Reading a nanobody interface on a phage protein

The target is a small phage protein. The site is mostly helical, with exposed hydrophobic side chains set among charged and polar ones, and the binder is a 126-residue nanobody.

Target sequence: MTDYKQRFIEEYKQLKDRVQKLQRTLDRHHAGTLGFTPDCPIELLSKQLLTMIDYKNILEERAEIEHIELAH

Starting nanobody: QVQLVESGGGLVQAGGSLRLSCAVSGRIFSNSLLGWFRQAPGKEREFVATINSGGSFRLYADSVKGRFTISRDTAKNMVFLQMNSLKIEDTALYYCAVLDRSTVLELSKPEAYDYWGQGTQVTVSS

Here is the predicted structure of the unmutated complex.
């Protein structure tokens, strides 16, 4: 596996983890089970999350084109 | 070219639950948002919740915090709104809507949404 493909897979894994964590924070805020109030407005954090999801989806498309196998 | 049909509305007592469904026909993009809005008599159309095409992103209005859950069934091309702990102030005509592109990041504004259903009435009684 080339250095480029290793960096690509690592970038994707980190992004996927950050997406999951931010979504969980927003879900817990909606449910009233978050132990603190975020300093940023919820709509701004939601915009960030949607942008990160779009980026993750693009990486998935690139991986398919470049034949990079993404692990779960 | 997208058509939206809401169902599941009705009369329910305060504290009760109701599940709305929206059947989506036609082609939507992977970055589309699917949302629920509501309009009470004499009021402007207000945002309730939105979900992305893949189901991984969700945003809710503060007024429904902890009570409503948006979800989708991508295989059946449907969007749902589970409404729990209903209040009299939830009485409204509920609309399903699609924002064809999510790159315009005004996720909660009705003006951003391109396609609309005809609505389903939810009436909450004491």

Numbering runs sequentially along each chain, not by an antibody scheme. All structures and binding outcomes here are computational estimates, and none has been measured.

At the start, the binder's Leu33, Phe57 and Leu107 gather on target Leu50, its Arg58 pairs with target Asp27, and its framework rests against target His29 and His30. Each variant is compared with the parent, the best design so far, which stays until a variant beats it.

Q: What happens with L33I in CDR1?

A: The variant is expected to be a weaker binder. Binder Leu33 lies against target Leu50, but with isoleucine no reliable pose emerges. The two are similarly hydrophobic, so branching nearer the backbone may be the difficulty.

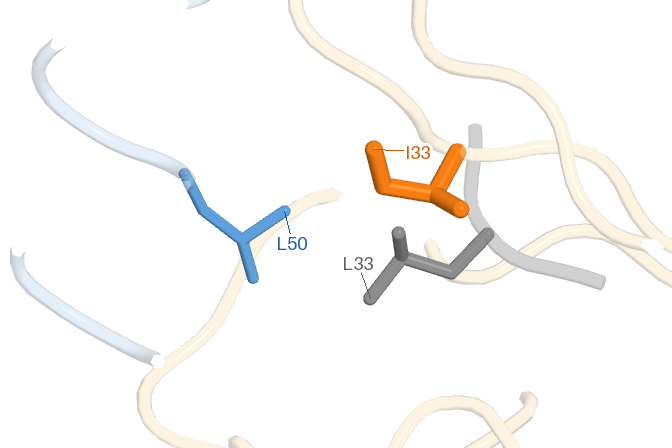
L33I beside target Leu50, with the old side chain gray, the new one orange and target residues blue. In every panel, a dashed line is a polar contact in that particular model; the discussion ignores those that don't recur across predictions.

Q: How about S102A and L105H, both in CDR3?

A: Predicted stability hardly moves. Binder position 102 has no consistent contact either way. Leu105 makes a backbone hydrogen bond to target Lys47, whereas histidine only grazes Lys47 and Glu43. Binder Val104 now leans on Lys47, perhaps compensating.

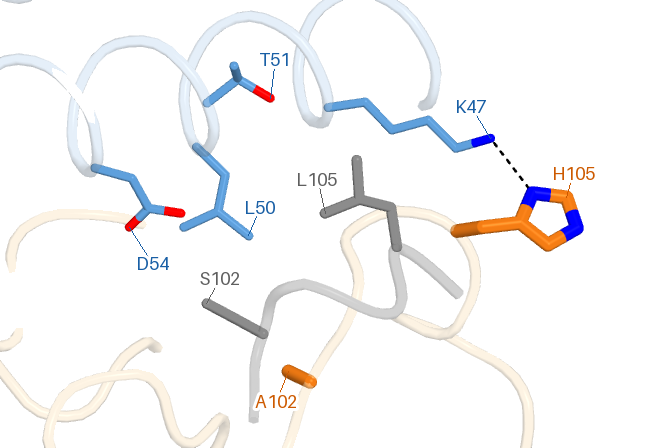
L105H and S102A with target Lys47, Leu50, Thr51 and Asp54.

Q: And L33A together with S56F in CDR2?

A: The pair is predicted to destabilize the complex, and the pose becomes uncertain. Alanine shortens the side chain that reaches target Leu50, while phenylalanine adds bulk where serine skims target Gln23 and Ile53. Either could be responsible.

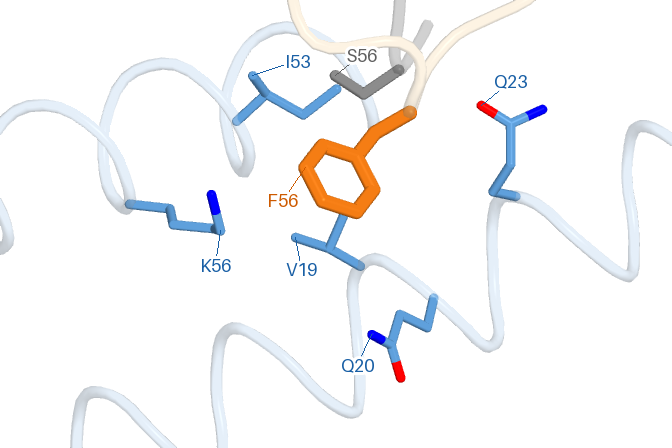
S56F near target Gln23, Ile53 and Lys56.

Q: What does L105F do alone?

A: Expected binding is about the same. The ring rests on target Lys47, replacing leucine's backbone hydrogen bond to it, apparently an even trade.

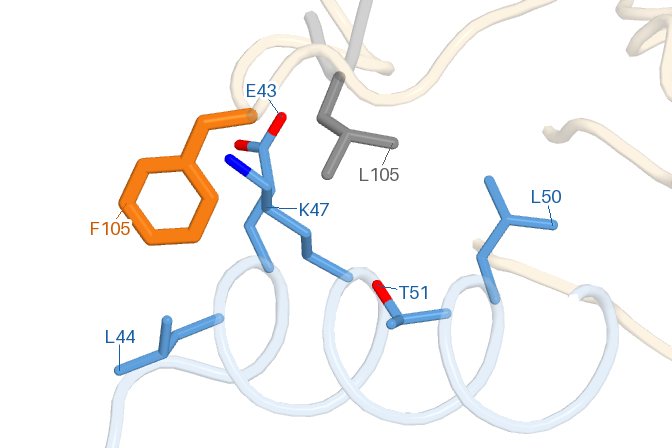
L105F near target Glu43, Lys47 and Leu50.

Q: Suppose L33R is combined with L107R in CDR3?

A: A weaker binder is expected, with no trustworthy pose. Both binder leucines touch target Leu50, and surrounding that nonpolar side chain with two positive charges is plausibly costly.

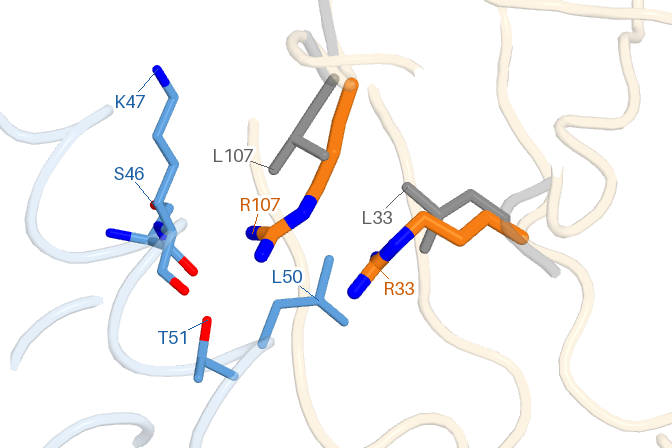
L107R and L33R, laid onto the parent's pose, near target Ser46, Lys47 and Leu50.

Q: What follows from S56E?

A: This mutation is predicted to stabilize the complex, and the variant becomes the parent. Serine only brushes target Gln23 and Ile53. Glutamate packs against Ile53, forms a salt bridge with target Lys56 and makes a backbone hydrogen bond to Gln23. Its length and charge seem to suit a hydrophobic residue with a lysine beside it.

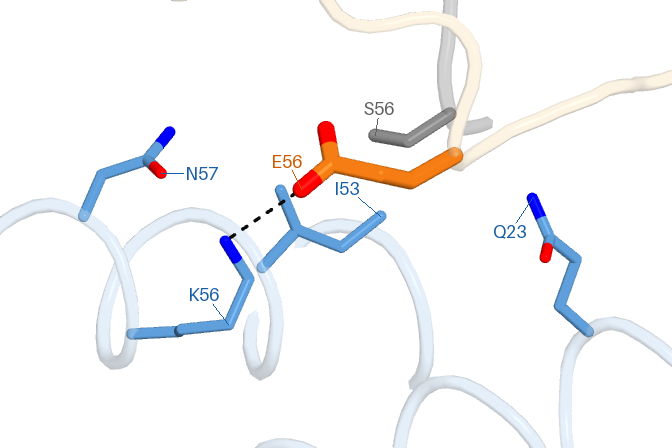
S56E with target Gln23, Ile53 and Lys56.

Q: What about S30K in CDR1 with L99N in CDR3?

A: No real change in binding is predicted, so neither is kept. Unlike serine, binder Lys30 reaches the target, lying against Asn57 and pairing with Glu60. Position 99 has no lasting contact before or after. The contacts do not explain why the new salt bridge brings no net gain.

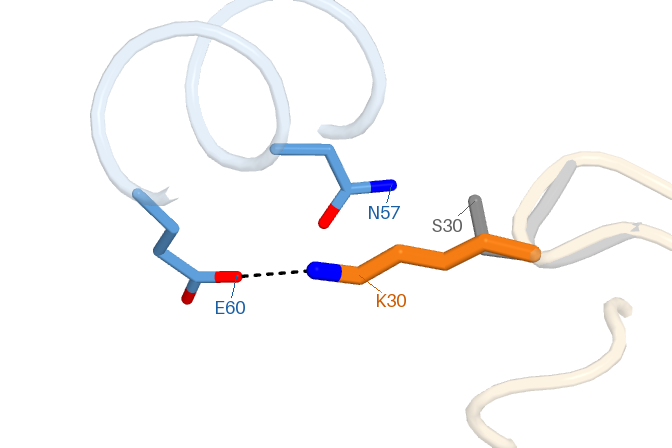
S30K with target Asn57 and Glu60.

Q: How does R58H in CDR2 fare?

A: It is predicted to destabilize the complex. Arginine lies along target Gln23 and forms a salt bridge with Asp27; histidine, shorter and mostly neutral, scarcely reaches either. The effect also spreads: binder Lys65 leaves target His29, and binder Arg101 loses both its packing on target Leu50 and its salt bridge with Asp54.

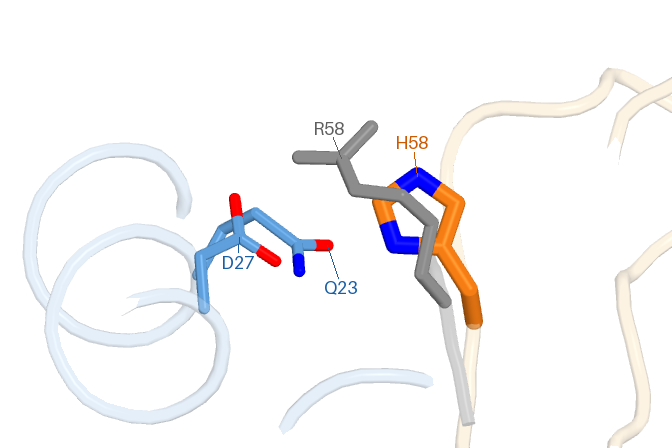
R58H with target Gln23 and Asp27.

Q: What does L33I do in the parent carrying Glu56?

A: This variant is expected to be a much weaker binder. Again a pose with binder Leu33 on target Leu50 gives way to an unreliable one. Seeing this in two backgrounds suggests that leucine's shape matters.

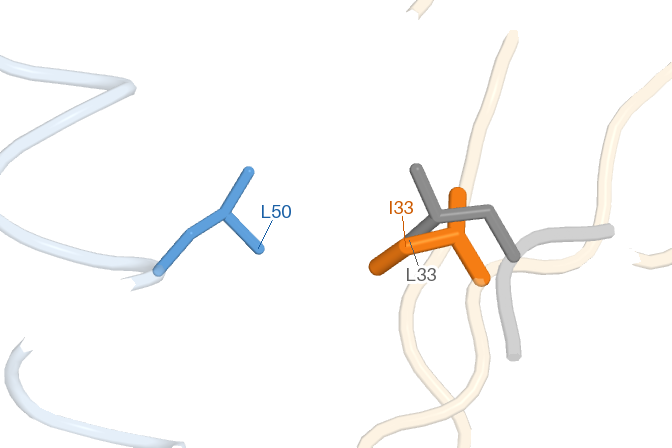
L33I beside target Leu50.

Q: And G55H with F57H, both in CDR2?

A: Strong destabilization is predicted, and the binder cannot be placed with confidence. Its Phe57 covers target Ser46, Leu49 and Leu50, a largely nonpolar patch that histidine probably suits less well. Replacing Gly55, which just meets target Gln23, could also strain the loop.

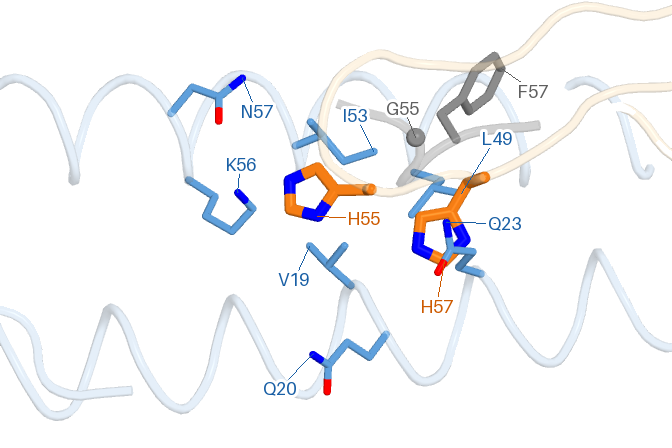
F57H and G55H, laid onto the parent's pose, near target Gln23, Leu49 and Ile53.

Q: What if S30K is paired with L105P?

A: Together they are predicted to stabilize the complex greatly, and both pass into the new parent. Binder Lys30 again meets target Asn57 and Glu60. Leu105 only grazes target Lys47 in this background, and proline grazes Lys47 and Leu50. Elsewhere, binder Arg58 gains a backbone hydrogen bond to target Gln23, and binder Val104 settles on Lys47. Proline may steady CDR3, but neither mutation is tested alone, so the credit belongs to the pair.

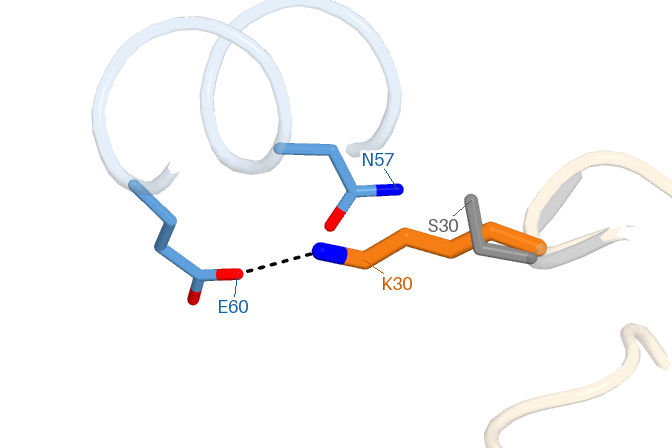
S30K with target Asn57 and Glu60.

Q: Where do R58L and L107I lead?

A: They give what is expected to be a far weaker binder. Leu58 keeps the backbone hydrogen bond to target Gln23 but loses the packing there and the salt bridge with Asp27, and binder Lys65 leaves target His29. Ile107 sits more firmly than leucine on target Ser46 and Leu50, and both its backbone and binder Ser108 hydrogen-bond to target Glu43. The lost arginine probably outweighs those additions.

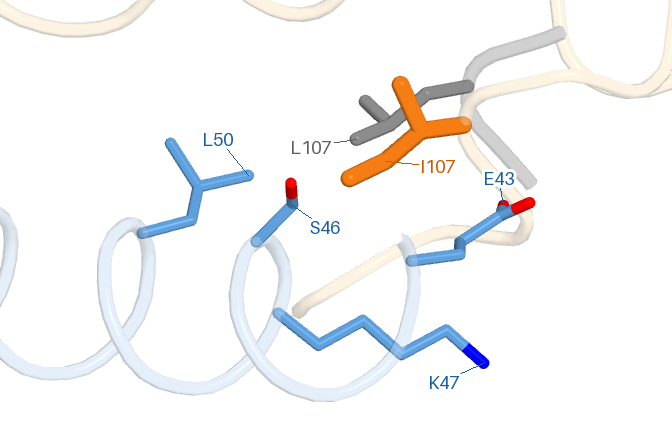
L107I with target Glu43, Ser46, Lys47 and Leu50.

Q: What comes of R101E and L107T in CDR3?

A: The complex is predicted to be heavily destabilized, with no dependable pose. Binder Arg101 packs against target Leu50 and pairs with Asp54, which glutamate would likely repel. Threonine also adds polarity where leucine lightly meets target Ser46 and Leu50.

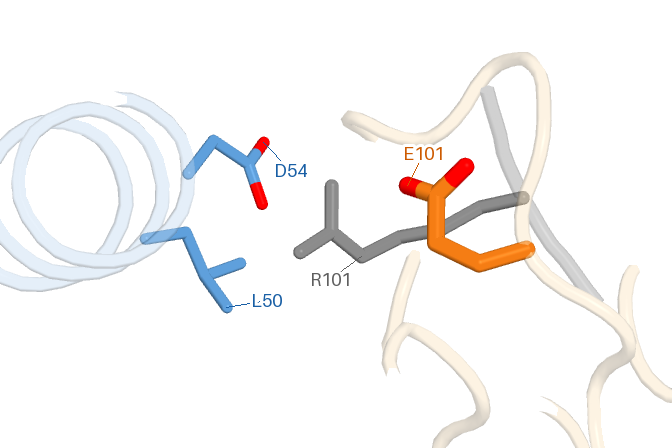
R101E with target Leu50 and Asp54.

Q: And R101K with P105L?

A: A much weaker binder is expected. Lysine keeps the charge but holds neither of arginine's contacts with target Leu50 and Asp54. Leu105, like proline, hardly touches the target, while binder Leu33 and Leu59 lose target Leu50 and Ser46, respectively. Arginine's longer reach, proline's rigidity or both may be missed.

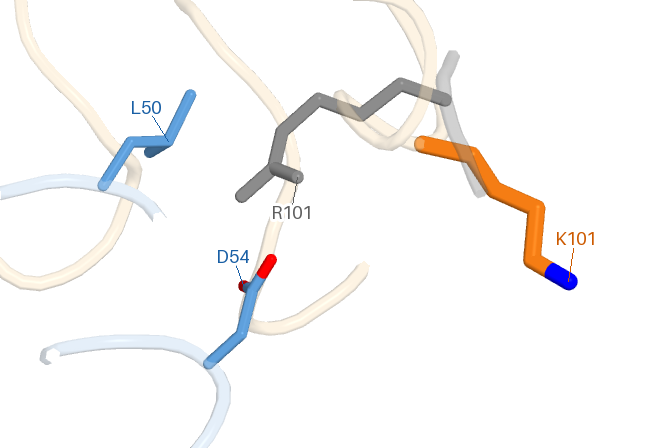
R101K with target Leu50 and Asp54.

Q: How do F57W and L59S in CDR2 compare with the parent?

A: They are predicted to destabilize the complex substantially. Tryptophan keeps phenylalanine's contacts with target Leu49 and Leu50, adds Ile53 and hydrogen-bonds to Ser46, including its backbone. Serine, however, nearly loses the contact that binder Leu59 makes with Ser46. That loss or the larger ring could be the cost; extra contacts need not mean a better fit.

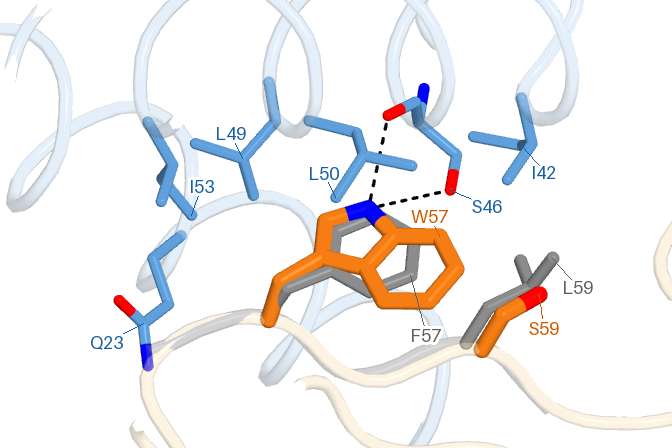
F57W and L59S with target Ser46, Leu49, Leu50 and Ile53.

Q: What about K30H with R58T?

A: This variant is expected to be a far weaker binder. Binder His30 lacks lysine's contacts with target Asn57 and Glu60. Thr58 gives up arginine's hold on target Gln23 and only brushes Asp27. Two salt bridges vanish together, a likely explanation.

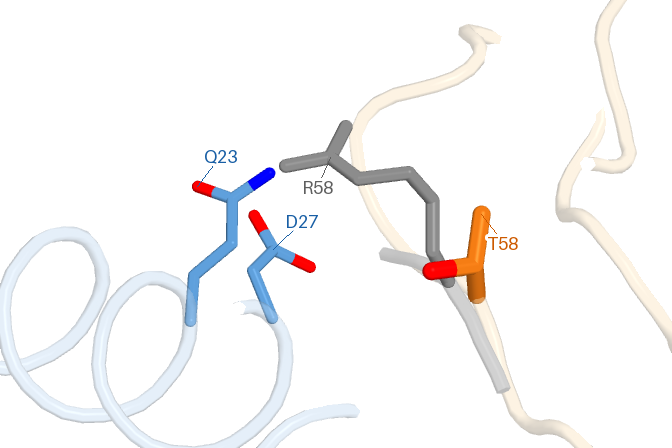
R58T with target Gln23 and Asp27.

Q: What happens with V104I and L107V in CDR3?

A: The variant is expected to be a stronger binder, and both mutations are kept. Binder Val104 packs on target Lys47; isoleucine, one carbon larger, also reaches Leu50. Position 107 stays marginal, its light contacts shifting from target Ser46 and Leu50 to Glu43 and Leu50. Binder Lys65 loses target His29, and binder Arg101 loses Leu50. The wider reach at 104 may help, though the mutations are not separated.

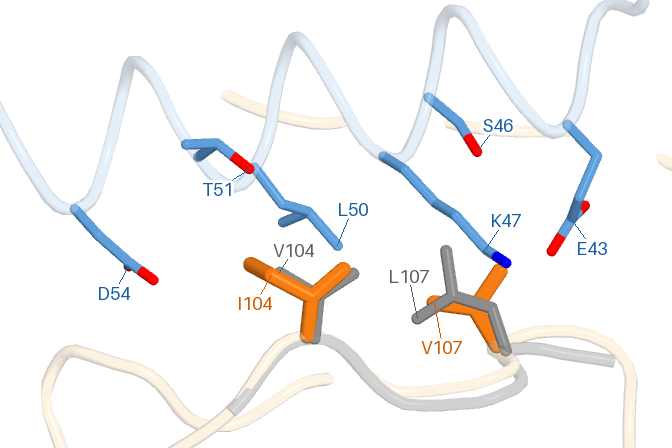
V104I and L107V with target Glu43, Lys47 and Leu50.

This variant is the best overall. It carries S30K, S56E, V104I, L105P and L107V, has a confidently modelled interface, and is expected to be a much stronger binder than the starting nanobody.

Final sequence: QVQLVESGGGLVQAGGSLRLSCAVSGRIFKNSLLGWFRQAPGKEREFVATINSGGEFRLYADSVKGRFTISRDTAKNMVFLQMNSLKIEDTALYYCAVLDRSTIPEVSKPEAYDYWGQGTQVTVSS

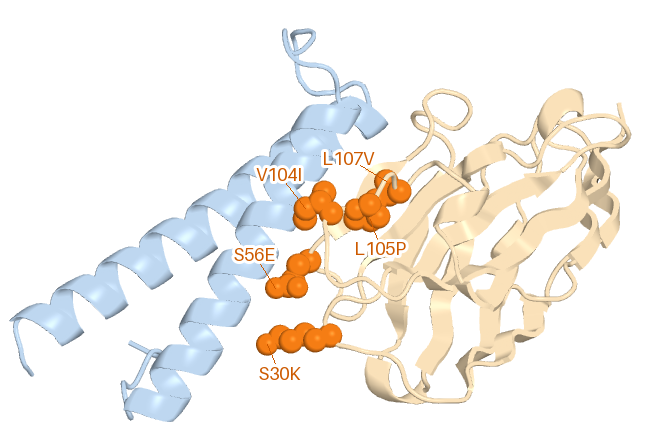
The whole final complex, target pale blue and binder pale orange, with side chains that differ from the start as orange spheres.

So what does this target want? The predictions favor a nonpolar center over target Leu49 and Leu50, supplied by binder Leu33, Phe57 and Ile104, with binder Leu59 on target Ser46. Around it they favor long side chains of complementary charge: binder Arg58 for target Asp27, Glu56 for Lys56, Arg101 for Asp54 and Lys30 for Glu60. Binder Glu106 also pairs with target Lys47, though it sits near the like-charged Glu43. The framework holds target His30 through Tyr60, Lys65 and the backbones of Gly66 and Phe68, none of them varied here. In CDR3, the favored design has proline at 105 and a small hydrophobic residue at 107, each gained alongside another mutation.

The predictions argue most directly against isoleucine at binder position 33 and histidine at 58. With less certainty, since the mutations come in pairs, they disfavor other replacements for Arg58, changes to Arg101, Phe57 or Leu59, and charged or polar substitutes for the leucines around target Leu50.